Biochemist: The target is an archaeal ABC transporter domain-containing protein: MPRNSSEEMTTFRRENIGYVFQFFNLLQDLTVLENILLIQELAGGRDEKRARELLALVGLEDEVDRFPTEISGGQQQRVAIARSLAKRPKLLLGDELTGNLDTKTSSMVMEVLVKACEAENITTVFVTHDESLTRYATRIIRLDSGVIISDEIV

The starting nanobody, numbered sequentially along its chain, is: QVQLQESGGGLVQPGGSLRLSCAASGDFSSFNLVGWYRQAPGHQRELVAVKDSDDLTDYTESVKGRFTISRDNARKMVYLQMNSLKPEDTAVYYCNARSRKGFNWYSEENAYWGQGTQVTVSS

Structure prediction before any mutation:
């Protein structure tokens, strides 16, 4: 069933996986809240109560009416986290999600990510070259040239 | 005021392509968000694609990689290029434009709609 398996995996990814990248891709003419509402509408319908709850979860309830250029890079990354949760994914993938941020801001964003994913019962996988971020993981897999060289439970 | 008029719909075979056009009259430059919605018989109108004034775009998942929204401010046009069409894309397509006037961006008071153009994808 190779064709069916490939098509089923594509559908699974669209419906079940959220992505967070270090580049935020927020629409600049929409407020923080409107960026969440838009993603909900693209996924089937607006739910303003949930959008506000997601923003509160990432600590941005007081910034809902601001535009992306009026908030810090760390705040923009937290909006991106809330946006990825708006589709109710079961798995969240992050690729260098704090790479644009200083160390203090990176720690705050990671704490928000862990809290939000725990509250929403979401498994999170992130890739980083920053060893300090391993303190947030429950499992650490190290790669060298595409080969797993260690796999430890923390 | 502003009026929007869609064109370019029609009947097409699966796998085919269409380009929808939306001509605006009036002050088009004030619109911060343009987009395309669609409505199939018996379904609610759904958002398909959006584009803001900074050329950032987003799409509903079922059309990503197949549809492209674009905007030509000089000609006062919004386009939707639709490739690899499927029977599920059959709907009336509506052009939408929104301006930031007042506090409530998502209010229908700030939205303008076209009359729609039919797209039918049949085997």
């Amino acid at each position: 069933m190779p064709r069916n398996s490939s098509e089923e995996m594509t559908t699974f990814r669209r419906e079940n996986i959220g992505y967070v990248f270090q580049f935020f891709n927020l629409l600049q003419d929409l407020t923080v809240l409107e960026n969440i509402l838009l993603i909900q509408e693209l996924a089937g319908g607006r739910d303003e109560k949930r959008a506000r709850e997601l923003l509160a979860l990432v600590g941005l309830e007081d910034e809902v009416d601001r535009f992306p250029t009026e908030i810090s890079g760390g705040q923009q990354q937290r909006v991106a986290i809330a946006r990825s949760l708006a589709k109710r994914p079961k798995l969240l993938l992050g690729d260098e999600l704090t790479g644009n941020l200083d160390t203090k801001t990176s720690s705050m964003v990671m704490e928000v990510l862990v809290k939000a994913c725990e509250a929403e019962n979401i498994t999170t996988v992130f890739v980083t070259h920053d060893e300090s971020l391993t303190r947030y993981a429950t499992r650490i897999i190290r790669l060298d040239s595409g080969v797993i060289i260690s796999d430890e439970i923390v | 005021q502003v009026q929007l008029q869609e064109s370019g719909g029609g009947l097409v075979q699966p796998g085919g392509s269409l380009r929808l056009s939306c001509a605006a009259s009036g002050d088009f430059s004030s619109f911060n968000l343009v987009g395309w919605y669609r409505q199939a018989p018996g379904h609610q109108r759904e958002l398909v694609a959006v584009k803001d004034s900074d050329d950032l775009t987003d799409y509903t998942e079922s059309v990503k990689g197949r549809f492209t929204i674009s905007r030509d401010n000089a000609r006062k046009m919004v386009y939707l290029q639709m490739n690899s069409l499927k029977p599920e894309d059959t709907a009336v397509y509506y052009c939408n434009a929104r301006s930031r006037k007042g506090f409530n961006w998502y209010s229908e008071e700030n939205a303008y709609w076209g009359q729609g153009t039919q797209v039918t994808v049949s085997s």

Structural biologist: All structures and binding outcomes here are computed predictions, not laboratory measurements.

Biochemist: In the binder's CDR2 loop, Asp52 rests against target Leu27 and Asp29 and hydrogen-bonds to the Gln28 backbone. Would p.Asp52Arg strengthen the grip?

Structural biologist: No, the predicted grip is far weaker, with no reliable pose. Arginine removes a like-charge pairing with target Asp29, but probably fits poorly where the short aspartate reaches the backbone.

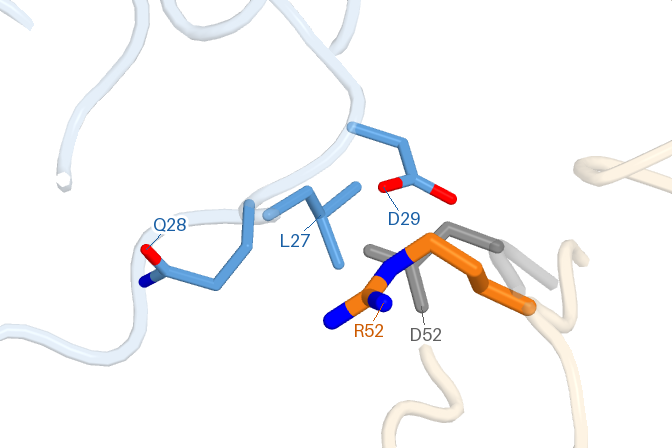
The p.Asp52Arg change (old side chain gray, new orange) beside target Leu27, Gln28 and Asp29 (blue). Only one of the repeated predictions is pictured each time, with dashes for its possible hydrogen bonds; the discussion ignores those that don't recur across predictions.

Biochemist: Binder Asp58 touches target Leu42, while Trp105 in CDR3 lies against target Leu30 and Glu34. Could p.Asp58Gly/p.Trp105Arg weaken the interaction?

Structural biologist: Yes, it is predicted to weaken greatly, and no convincing complex emerges. Either change could cost packing, but this design cannot separate them.

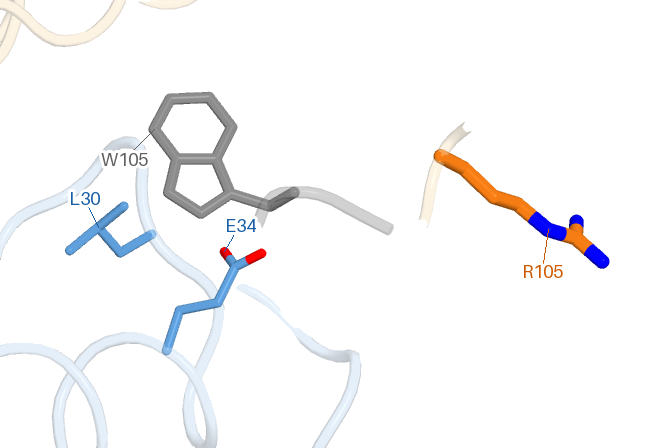
The p.Trp105Arg change, overlaid on the earlier pose, with target Leu30 and Glu34.

Biochemist: Binder Leu33 grazes target Leu27 and Leu30, binder Tyr59 grazes target Leu42, and binder Tyr106 presses against target Leu37 and Arg46. Does p.Leu33Val/p.Tyr59Arg/p.Tyr106Leu favour binding or disfavour it?

Structural biologist: The prediction strongly disfavours it and leaves the binder's placement uncertain. Losing the Tyr106 ring may matter, though the other changes could disturb the nanobody's own structure.

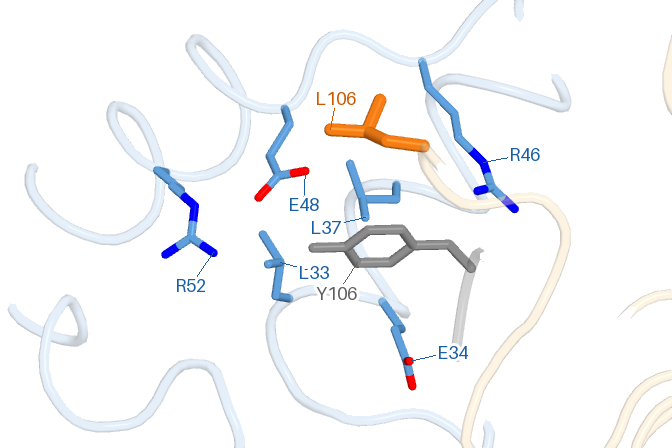
The p.Tyr106Leu change, overlaid on the earlier pose, near target Leu37 and Arg46.

Biochemist: Binder Val50 contacts target Leu38, binder Asp52 meets target Leu27 through Asp29, and binder Arg100 forms a salt bridge with target Glu34. Does p.Val50Asp/p.Asp52Lys/p.Arg100Pro undermine what the starting design does well?

Structural biologist: Yes, predicted binding falls sharply, with no dependable pose. Putting charge against a leucine, replacing a hydrogen-bonding aspartate and removing a salt bridge could each contribute.

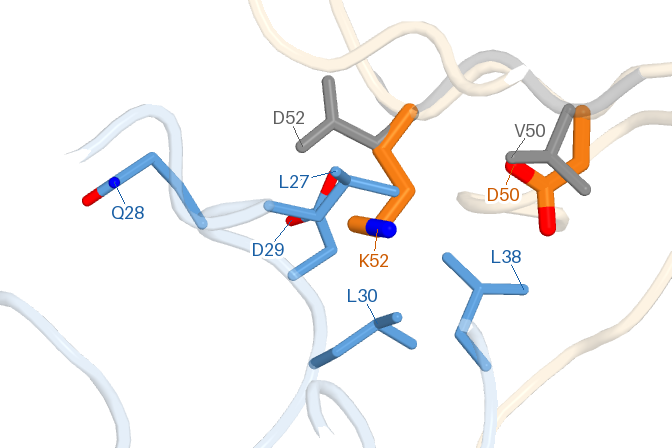
The p.Val50Asp/p.Asp52Lys changes, overlaid on the earlier pose, near target Leu27, Gln28, Asp29 and Leu38.

Biochemist: Binder Tyr59, in CDR2, only brushes target Leu42. True or false: p.Tyr59Ile would boost predicted affinity.

Structural biologist: False; predicted affinity drops, so the starting design stays. Isoleucine brushes the same leucine, while binder Asp54 loses its packing against target Gln28. That suggests an indirect effect on the loop.

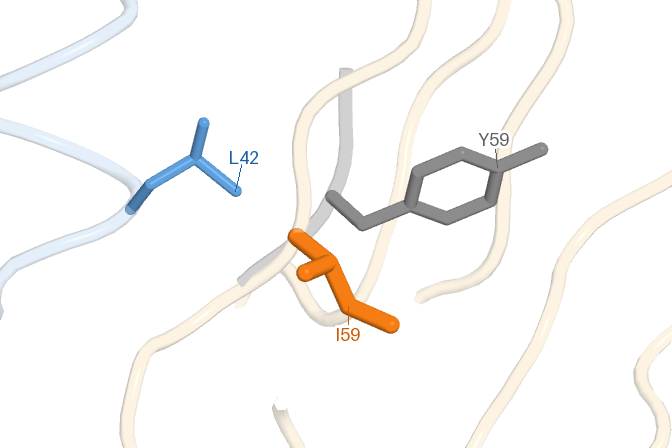
The p.Tyr59Ile change beside target Leu42.

Biochemist: Binder Asn104, in CDR3, has no consistent target contact. If p.Asn104Arg were made, would it lose grip?

Structural biologist: No, its modelled grip tightens, making this the best design so far. Arg104 forms a salt bridge with target Asp65, which apparently outweighs repulsion from nearby target Arg52.

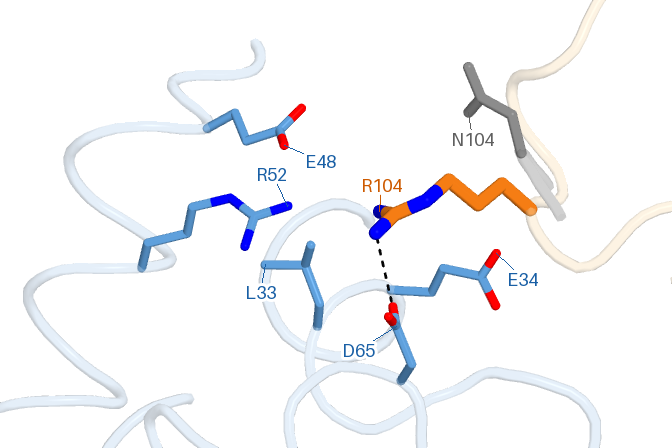
The p.Asn104Arg change near target Glu34, Arg52 and Asp65.

Biochemist: With binder Arg104 now paired with target Asp65, would p.Arg104Phe strengthen the grip?

Structural biologist: No, predicted binding is much weaker and the pose is unresolved, so Arg104 stays. The original asparagine also lacks that bridge, which suggests the hydrophobic ring itself suits this charged patch poorly.

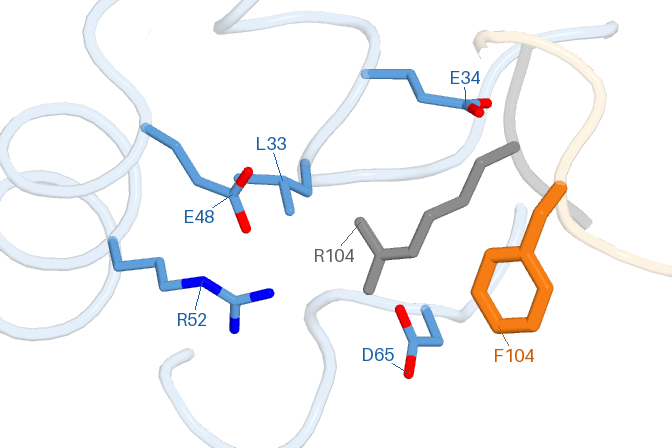
The p.Arg104Phe change near target Glu34, Arg52 and Asp65.

Biochemist: In CDR3, binder Arg100 now pairs with target Glu34, hydrogen-bonds to the Asp29 backbone and leans on Phe67. Could p.Arg100Leu weaken the interaction?

Structural biologist: Yes, a large weakening is expected, with no trustworthy pose. Leucine's side chain offers neither charge nor hydrogen bonds, which probably explains the loss.

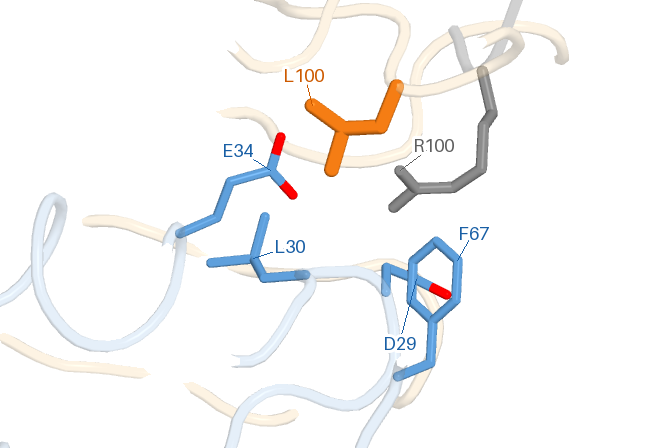
The p.Arg100Leu change with target Asp29, Leu30, Glu34 and Phe67.

Biochemist: Binder Trp105 now lies against target Glu34 and Leu38, and its backbone hydrogen-bonds to that glutamate. Does p.Trp105His favour binding or disfavour it?

Structural biologist: Neither, the prediction suggests, so Trp105 is retained. Histidine instead touches and hydrogen-bonds to target Asp65. That polar contact may compensate for losing the larger ring's packing.

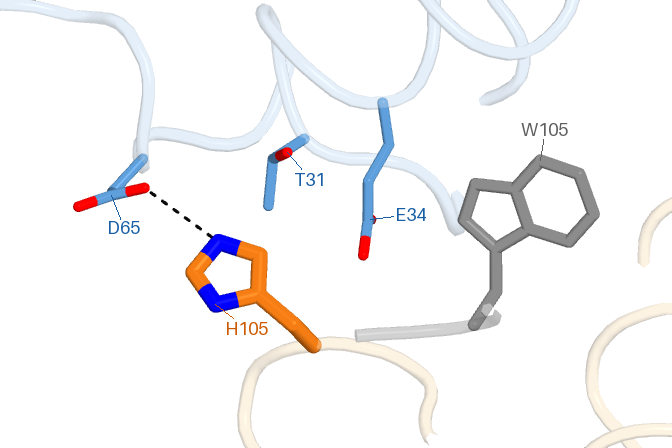
The p.Trp105His change, with the old binder overlaid on the new pose, near target Thr31, Glu34 and Asp65.

Biochemist: Binder Ser53, in CDR2, hydrogen-bonds to target Asp29 through both backbone and side chain. Does p.Ser53Tyr undermine the best design so far?

Structural biologist: Yes, computed binding weakens, and serine stays. Tyrosine only skims target Asp29, and binder Asp52 loses its packing there too. The bulky ring probably prevents the close approach those bonds need.

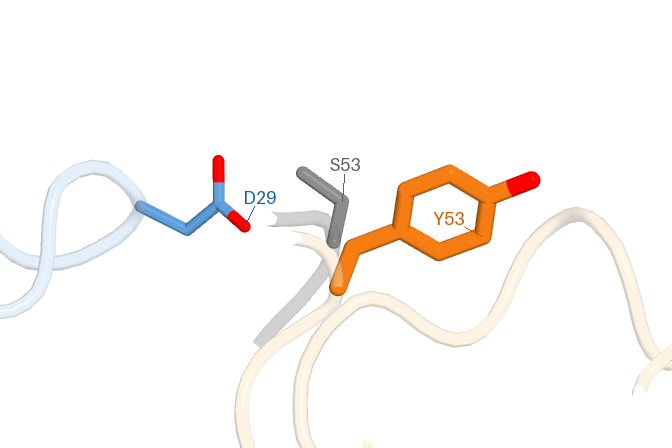
The p.Ser53Tyr change beside target Asp29.

Biochemist: Binder Asp58, in CDR2, sits against target Leu42. True or false: p.Asp58Gly alone would raise predicted affinity.

Structural biologist: False; predicted affinity falls steeply, with no credible pose, so the change is dropped. Glycine removes the side chain facing that leucine and may also make the backbone too flexible.

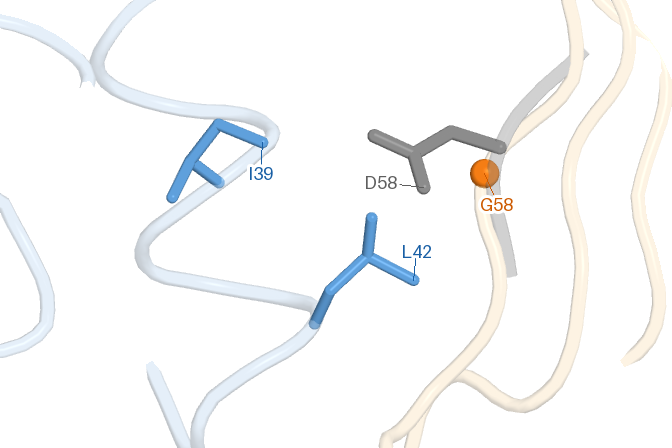
The p.Asp58Gly change with target Ile39 and Leu42.

Biochemist: Binder Asp54 now grazes target Gln28 and Asp29, binder Leu56 contacts target Leu27, and binder Phe103 has no stable target partner. Would a p.Asp54Gly/p.Leu56Ile/p.Phe103Tyr design lose grip?

Structural biologist: No, its predicted grip tightens, and all three changes carry forward. Gly54 makes no lasting contact, Ile56 nestles against target Asn25 and Leu27, and Tyr103 brushes target Glu34. Binder Leu47 and Val50 also gain packing against target Leu38 and Leu27, respectively. Better hydrophobic fit and less negative charge near target Asp29 may both help, but no single change can take the credit.

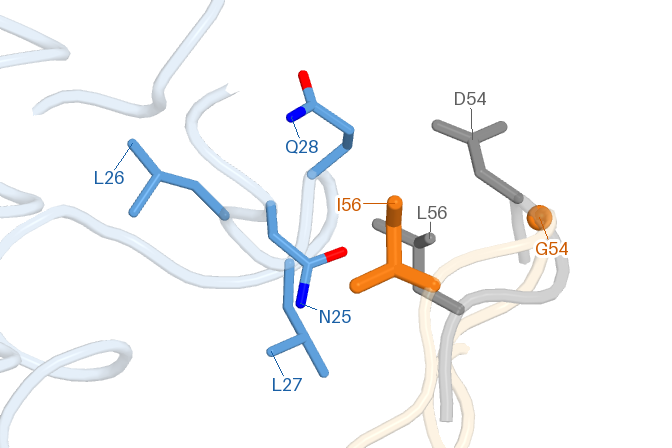
The p.Asp54Gly/p.Leu56Ile changes with target Asn25, Leu26, Leu27 and Gln28.

Biochemist: Binder Glu108, in CDR3, makes no persistent target contact. Would p.Glu108Asp strengthen the grip?

Structural biologist: No, predicted binding stays roughly level, so Glu108 remains. Aspartate finds no partner either, and shortening an uninvolved acidic side chain presumably alters little.

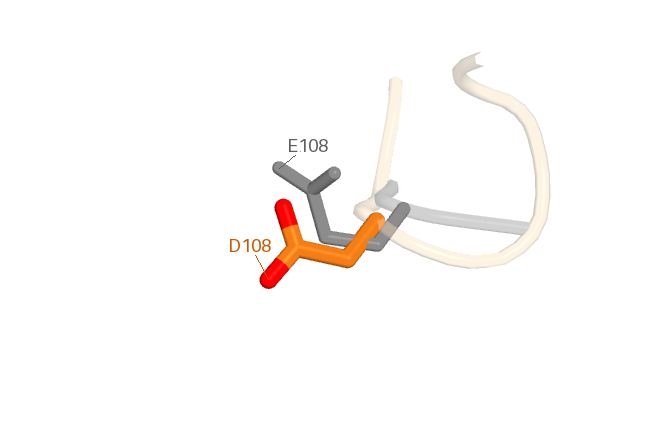
The p.Glu108Asp change, with no target residue close enough to draw.

Biochemist: In CDR2, binder Asp55 has no regular target contact, while binder Asp58 still meets target Leu42. Could p.Asp55Gly/p.Asp58Ala weaken the interaction?

Structural biologist: Unlikely; it is predicted to strengthen, and this becomes the best design so far. Gly55 remains uninvolved, and Ala58 lightly touches target Leu27, Leu38 and Leu42. Binder Arg104 gains packing against target Glu34 and recovers its bridge to target Asp65, which is not steady in the preceding best design. Meanwhile, binder Tyr37 loses a hydrogen bond to target Glu41, and binder Leu47 and Val50 lose their added packing.

Alanine at 58 may suit the leucines by removing charge while keeping a methyl group and more backbone restraint than glycine. Its effect cannot be separated from that of Gly55, though.

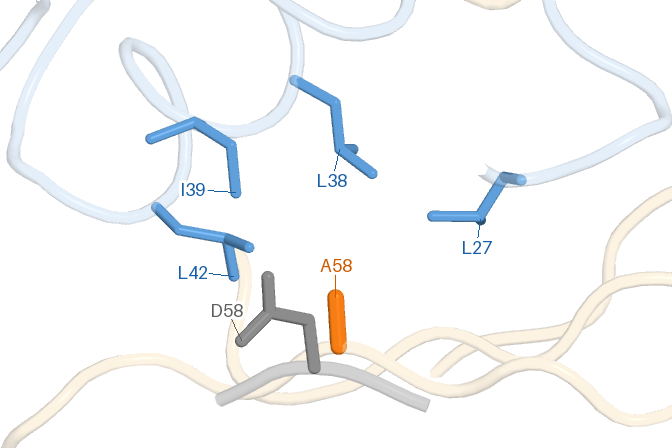
The p.Asp58Ala change with target Leu27, Leu38, Ile39 and Leu42.

Biochemist: Binder Ala111, in CDR3, has no sustained contact with the target. Does p.Ala111Asn favour binding or disfavour it?

Structural biologist: The prediction disfavours it, so alanine stays. Asn111 also lacks a target partner. Binder Tyr37 regains its bond to target Glu41, but binder Arg104 loses its packing against target Glu34, its bridge to Asp65 and its proximity to Arg52. The change may reposition CDR3 from a distance.

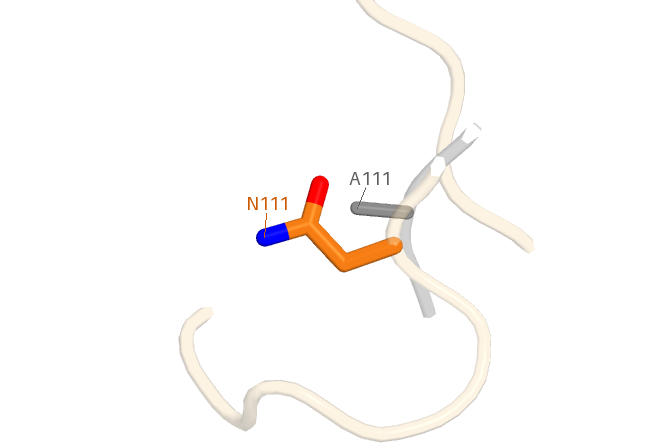
The p.Ala111Asn change, with no target residue close enough to draw.

Biochemist: Which design comes out best overall?

Structural biologist: The one carrying p.Asp54Gly/p.Asp55Gly/p.Leu56Ile/p.Asp58Ala/p.Phe103Tyr/p.Asn104Arg. Its predicted binding is far better than the starting design's, with moderate confidence in the interface. Its sequence is: QVQLQESGGGLVQPGGSLRLSCAASGDFSSFNLVGWYRQAPGHQRELVAVKDSGGITAYTESVKGRFTISRDNARKMVYLQMNSLKPEDTAVYYCNARSRKGYRWYSEENAYWGQGTQVTVSS

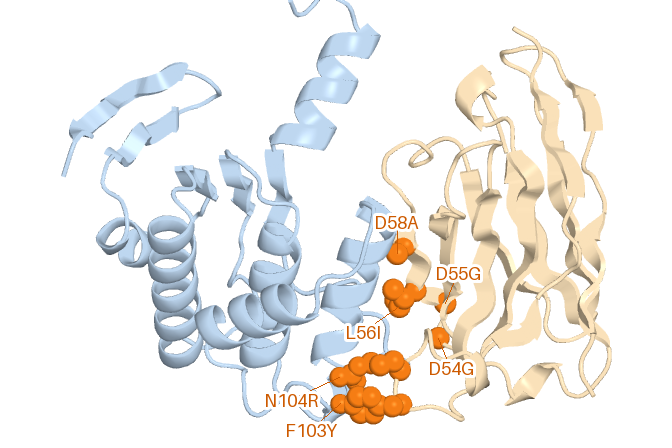
The whole final complex, with the target pale blue, the binder pale orange and side chains that differ from the start as orange spheres.

Biochemist: What does this target want from a binder?

Structural biologist: The predictions favour positive charge in CDR3, facing the target's Glu34 and Asp65. In the final design, binder Arg100 pairs with the former, Arg104 bridges both, and Tyr103 hydrogen-bonds to the latter. Binder Trp105 spreads across target Leu30 and the helix from Glu34 to Glu41, although histidine appears tolerated in an earlier design.

In CDR2, they favour short polar residues, Asp52 and Ser53, against the target's Leu27 to Asp29 loop. Hydrophobic binder Leu47, Val50 and Ile56 cover target Leu42, Leu38 and Leu27, respectively. Less acidity at binder positions 54, 55 and 58 also looks helpful, though that evidence comes from combined changes. In the framework, the unchanged Thr60 bonds to the target's Leu42 backbone, and Glu61 pairs with target Lys87.

On the binder, the predictions argue against hydrophobic replacements for Arg100 or Arg104, bulky residues at 52 or 53, and glycine at 58. They also favour keeping Tyr59 and Ala111, which make little or no contact yet may hold the binding loops in place.